Reading a lysozyme interface through minibinder substitutions

A loop tryptophan, with its broad aromatic side chain, is the most distinctive residue of this site on a lysozyme from Sphingomonadales. The designs aimed at it are variants of a helical minibinder of 87 residues. Every structure and binding effect described here is computed rather than measured.

Target sequence: MKAIAVIGAGALALTAPFVAQWEGKRNDPYRDIVGVWTVCYGDTRDVKPGQRQTDAQCQDRLYAQIADHAKPVVACVPQLKGKDAQLAASVSLAYNIGTGGFCKSTAAKRFRAGDWKGGCNAFYAWRFAGGKEIRGLANRRRQEMALCRTGL

Starting binder: MSKKTERVIYELGKIIENKKLSVRSKQKKGLRFLKKNYGNSKYASKVRDVERAVRERESHREFLRQVDRVFKAMGLNFRNMVKGYFR

Each trial makes substitutions in the current lead, the best design so far, and is compared with it.

Trial 1. Q: Binder Tyr10 in helix 1 rests against target Ala129 and Gly130, while binder Leu64 in helix 4 meets target Val34. What does Y10E/L64F do? A: The variant scores far below the starting design, which stays the lead. No reliable bound arrangement emerges, so its contacts are unknown. Losing a ring at position 10 or crowding position 64 could be responsible.

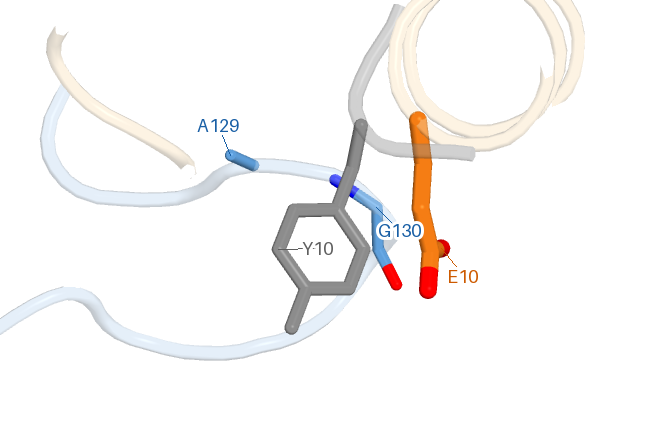
Y10E is shown by target Ala129 and Gly130, with the old side chain gray, the new one orange and target residues blue. Throughout, dashed lines are the polar contacts of just the one model drawn; only those that persist from model to model count as bonds in the text.

Trial 2. Q: In helix 5, binder Tyr85 lies against target Ala129 and Leu137. How does Y85I fare? A: Predicted affinity rises sharply, and this becomes the current lead. Ile85 keeps only the Ala129 contact. Elsewhere, binder Ile16 reaches target Val34, binder Arg79 reaches target Thr44, and the backbone of binder Asn80 hydrogen bonds to target Asn96, although binder Phe78 leaves Val34. The smaller side chain may let the whole binder settle more snugly.

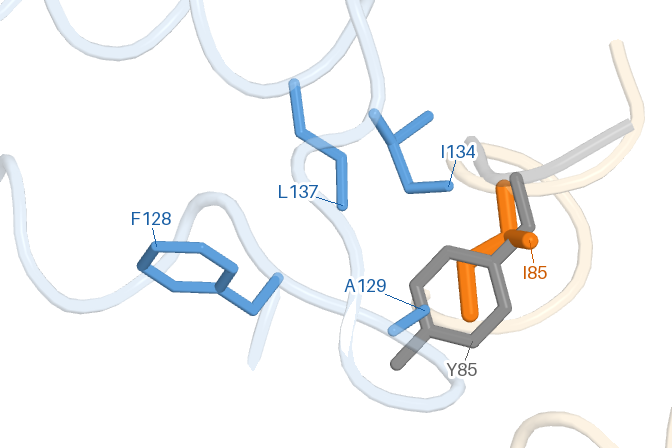
Y85I is shown with target Phe128, Ala129, Ile134 and Leu137.

Trial 3. Q: Binder Asn80 in helix 5 hydrogen bonds to the backbone of target Tyr95, and both touches and bonds to target Asn96. What follows from N80T? A: Predicted affinity is about the same, so the lead keeps Asn80. Threonine preserves these contacts and adds a bond to the Asn96 backbone, suggesting that either small polar side chain can serve.

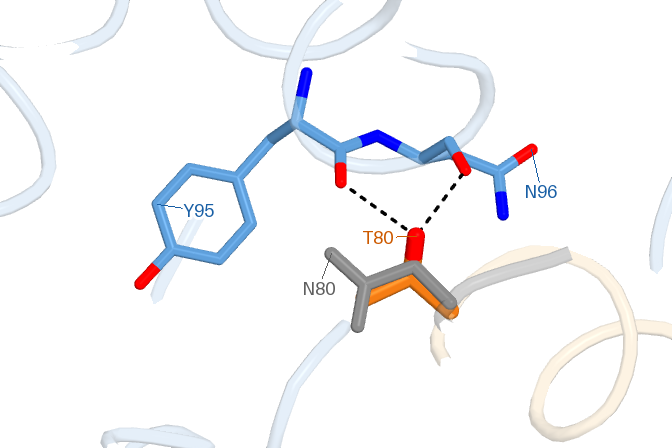
N80T is shown beside target Tyr95 and Asn96.

Trial 4. Q: Binder Leu76, in the loop between helices 4 and 5, leans on target Trp126. What happens with L76D? A: This is expected to be a much weaker binder and is set aside. The complex cannot be modelled with confidence. A plausible cause is that aspartate puts a water-loving charge where leucine offered the ring a nonpolar partner.

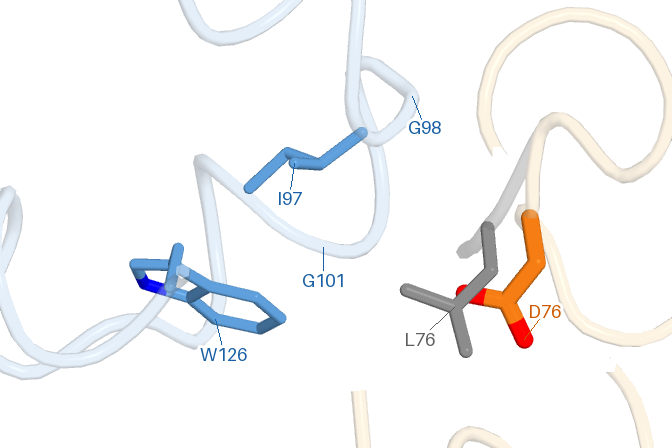
L76D appears with target Ile97, Gly98, Gly101 and Trp126.

Trial 5. Q: Binder Arg7 in helix 1 only grazes target Gly130. What is the effect of R7Y? A: It is predicted to destabilize the complex, and Arg7 stays. Tyrosine makes the same marginal contact, while binder Val82 loses its contact with target Val34. The local contacts do not explain the result.

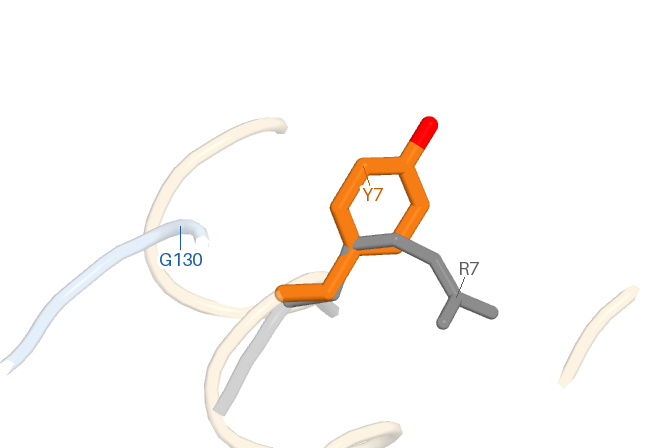
R7Y is shown near target Gly130.

Trial 6. Q: In helix 1, binder Glu6 lies against target Phe128 and Ala129, and binder Glu17 against target Ile33. How does E6D/E17T compare? A: It scores above the current lead, and both substitutions carry forward. Asp6 keeps the Ala129 contact and hydrogen bonds to the backbone of target Gly130 and Gly131, while Thr17 still meets Ile33. The shorter acid may fit the glycine loop, or threonine may suit a nonpolar neighbor better than glutamate does. Neither is tested alone.

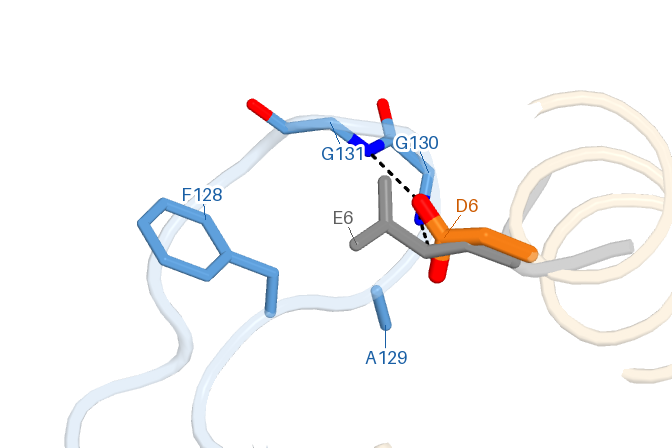
E6D is shown with target Phe128, Ala129, Gly130 and Gly131.

Trial 7. Q: Binder Leu64 in helix 4 now touches target Val34 and Val36. What does L64M bring? A: It is expected to enhance affinity and joins the lead. Met64 contacts both valines, and binder His60 gains a contact with target Gly35. Methionine is nonpolar but unbranched, so it may adapt to this patch more easily than leucine.

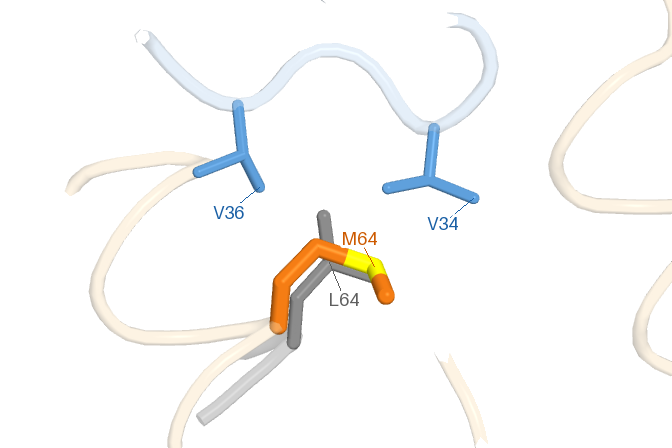
L64M appears beside target Val34 and Val36.

Trial 8. Q: The binder's loop residue Leu76 still rests on target Trp126. What comes of L76G? A: Predicted affinity falls steeply, and the lead is unchanged. Gly76 loses the tryptophan and only brushes target Ile97 and Gly98, though binder Arg61 gains a hydrogen bond to the backbone of target Thr44. Since glycine adds no charge, this trial and L76D together suggest that leucine's nonpolar bulk matters. Glycine may also loosen the loop.

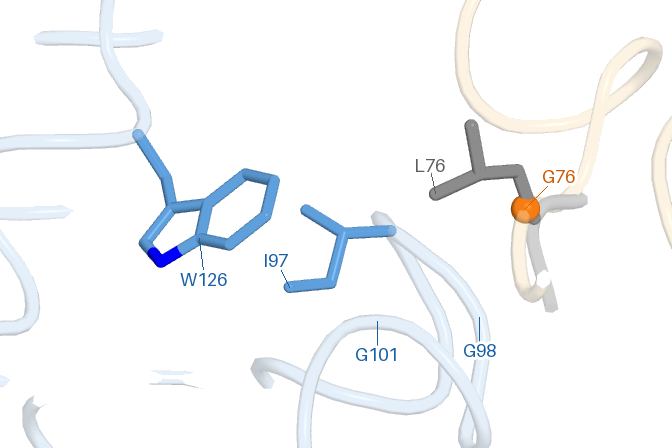
L76G is shown with target Ile97, Gly98, Gly101 and Trp126.

Trial 9. Q: In helix 1, binder Asp6 touches target Ala129 and Gly130 and bonds to the backbone of Gly130 and Gly131, while binder Arg7 skims Gly130. Where does D6Q/R7Y land? A: It scores about level with the current lead and is not kept. Gln6 makes a backbone-to-backbone hydrogen bond with Gly130, and Tyr7 remains peripheral. R7Y alone lowers predicted affinity in an earlier lead, so its effect may depend on the surrounding sequence.

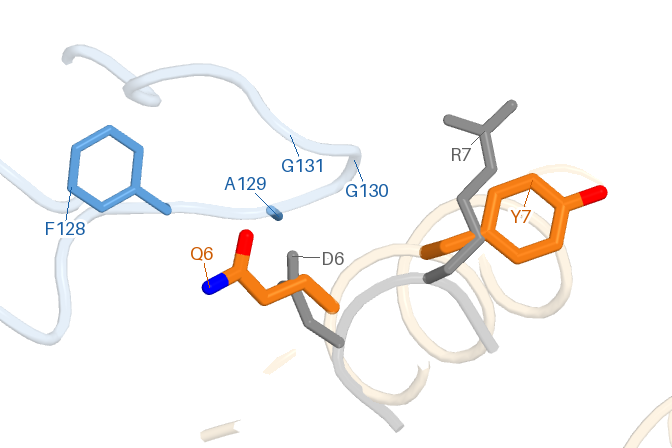
D6Q/R7Y is shown with target Phe128, Ala129, Gly130 and Gly131.

Trial 10. Q: Binder Ile16 in helix 1 contacts target Val34. What does I16V do? A: Predicted affinity hardly moves, and Ile16 stays. Val16 still reaches Val34, although binder Val82 loses its contact there. Either branched nonpolar residue seems adequate at position 16.

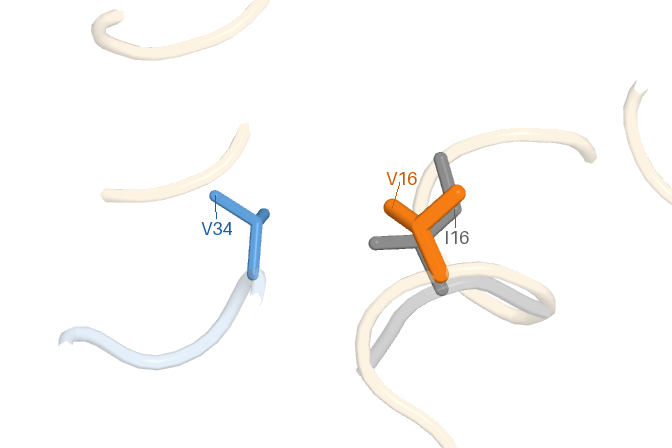
I16V is shown next to target Val34.

Trial 11. Q: Binder Lys83 in helix 5 sits at the fringe of target Glu23, Asp32, Ile33 and Gly42. How does K83M fare? A: The variant is expected to bind about as well as the current lead, which keeps lysine. Met83 settles against Asp32 and Ile33, while binder Arg79 loses contact with target Val34. These shifts may cancel, and the positive charge appears dispensable despite the nearby acids.

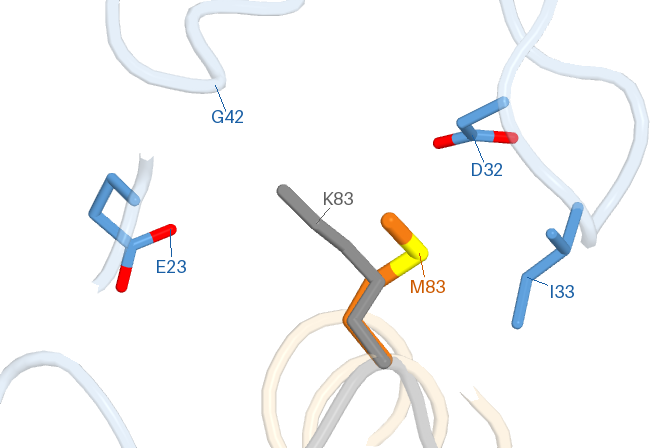
K83M appears among target Glu23, Asp32, Ile33 and Gly42.

Trial 12. Q: Binder Leu76 meets target Trp126 from its loop, and binder Gly84 in helix 5 scarcely reaches target Ile134 and Leu137. What results from L76V/G84S? A: The pair is expected to reduce affinity and is dropped. Val76 loses Trp126 and merely grazes target Ile97 and Gly98. Ser84 bonds to target Asn96 and touches Leu137, and binder Arg61 bonds to the backbone of target Thr44. However, the backbones of binder Met74, Gly75 and Asn80 lose hydrogen bonds to target Lys104, Gly100 and Asn96, respectively. Valine's shorter reach is a likely cause, but serine may contribute.

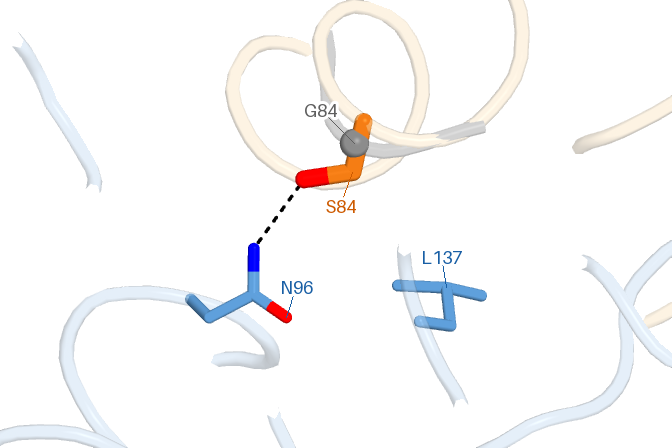
G84S is shown with target Asn96 and Leu137.

Trial 13. Q: The binder's loop residue Gly75 forms backbone-to-backbone hydrogen bonds with target Gly100 and Gly101. What happens with G75H? A: It scores below the current lead, so glycine remains. His75 contacts target Gly100 and Lys104 and keeps the Gly101 bond, and binder Arg61 bonds to the backbone of target Thr44. The Gly100 bond disappears, as does the one from binder Met74 to Lys104. A bulky side chain probably hinders the close approach of the backbones.

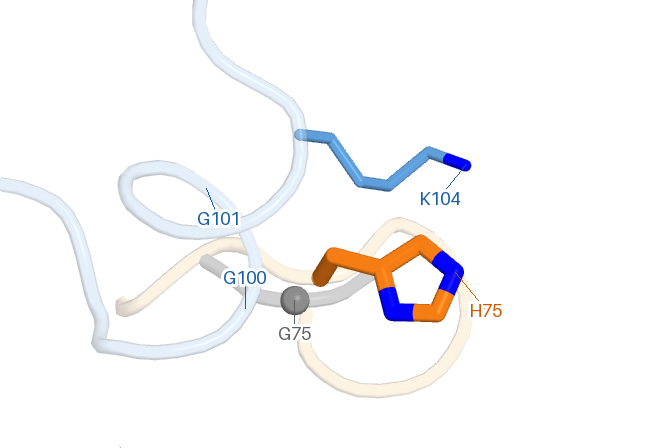
G75H appears beside target Gly100, Gly101 and Lys104.

Trial 14. Q: Binder Tyr10 in helix 1 covers target Ala129 and Gly130 and hydrogen bonds to target Lys132, while the binder's loop residue Asn77 pairs backbones with target Ile97. What does Y10F/N77D change? A: Predicted affinity is essentially unchanged, and neither substitution is kept. Phe10 retains the ring contacts without the Lys132 bond, Asp77 retains the backbone pairing, and binder Arg61 bonds to the backbone of target Thr44. The tyrosine hydroxyl and asparagine amide seem to matter little.

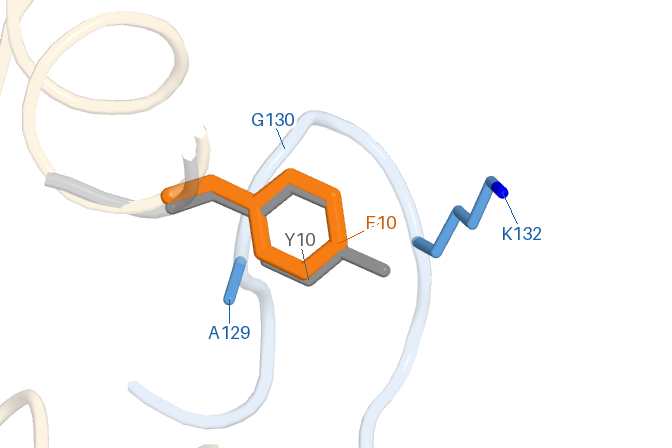
Y10F is shown with target Ala129, Gly130 and Lys132.

Trial 15. Q: Binder Asp6 in helix 1 touches and hydrogen bonds to the target loop spanning Ala129 to Gly131, while binder Gly84 in helix 5 brushes target Ile134 and Leu137. How does D6L/G84M compare? A: It scores on a par with the current lead and is not adopted. Leu6 loses the bonds and only skirts the loop. Met84 reaches target Trp22, Gly136, Leu137 and Arg140, binder Tyr10 gains packing against target Lys132 and Ile134, and binder Ile85 also meets Ile134. New packing may offset lost hydrogen bonds.

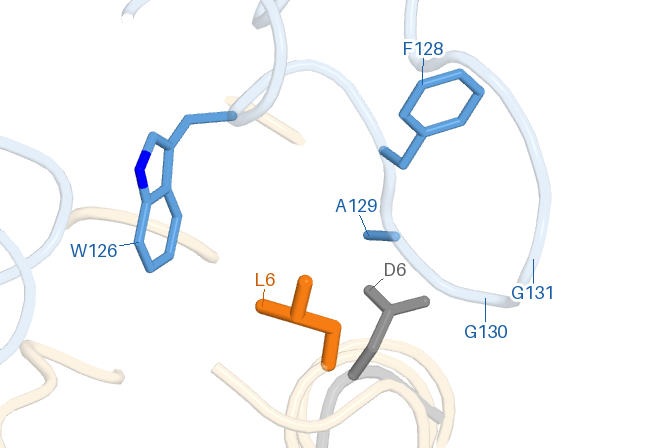
D6L appears with target Trp126, Phe128, Ala129, Gly130 and Gly131.

Trial 16. Q: Binder Phe86, in the loop after helix 5, has only a glancing contact with target Ile33. What is the effect of F86I? A: Predicted affinity falls, and Phe86 stays. Ile86 actually sits more fully against Ile33, so the contacts do not account for the decline.

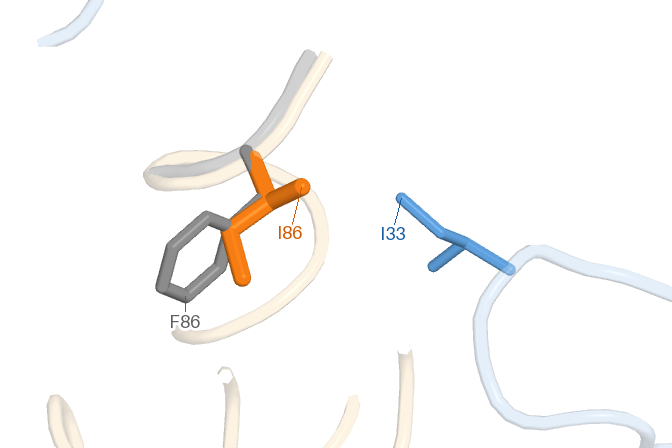
F86I is shown near target Ile33.

The best design overall comes from trial 7 and carries E6D/E17T/L64M/Y85I. It is expected to be a far stronger binder than the start, and its interface is modelled with confidence.

Final binder: MSKKTDRVIYELGKIITNKKLSVRSKQKKGLRFLKKNYGNSKYASKVRDVERAVRERESHREFMRQVDRVFKAMGLNFRNMVKGIFR

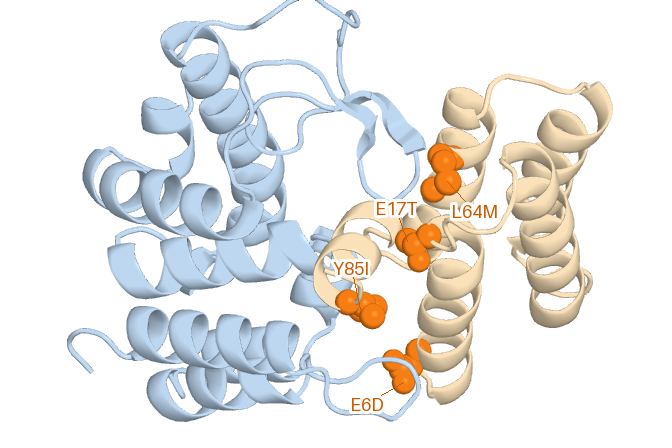
The final complex shows the target in pale blue and the binder in pale orange, with side chains that differ from the start as orange spheres.

What does this target want? In the binder's connecting loop, the predictions favor Leu76 against target Trp126 and a glycine at position 75, with backbone hydrogen bonds to target Ile97, Gly100 and Gly101. They also favor compact, nonpolar Ile85 by target Ala129, flexible Met64 over target Val34 and Val36, and isoleucine or valine at binder position 16. Binder Asp6 and Thr17 are supported as a pair, and either tyrosine or phenylalanine appears to suit position 10.

Among polar contacts, asparagine or threonine at binder position 80 serves target Tyr95 and Asn96. Binder Arg79 forms a modelled salt bridge with target Asp32, though no trial tests it. The predictions argue against shrinking or charging binder Leu76, putting bulk at Gly75, making R7Y or F86I alone, and combining Y10E with L64F.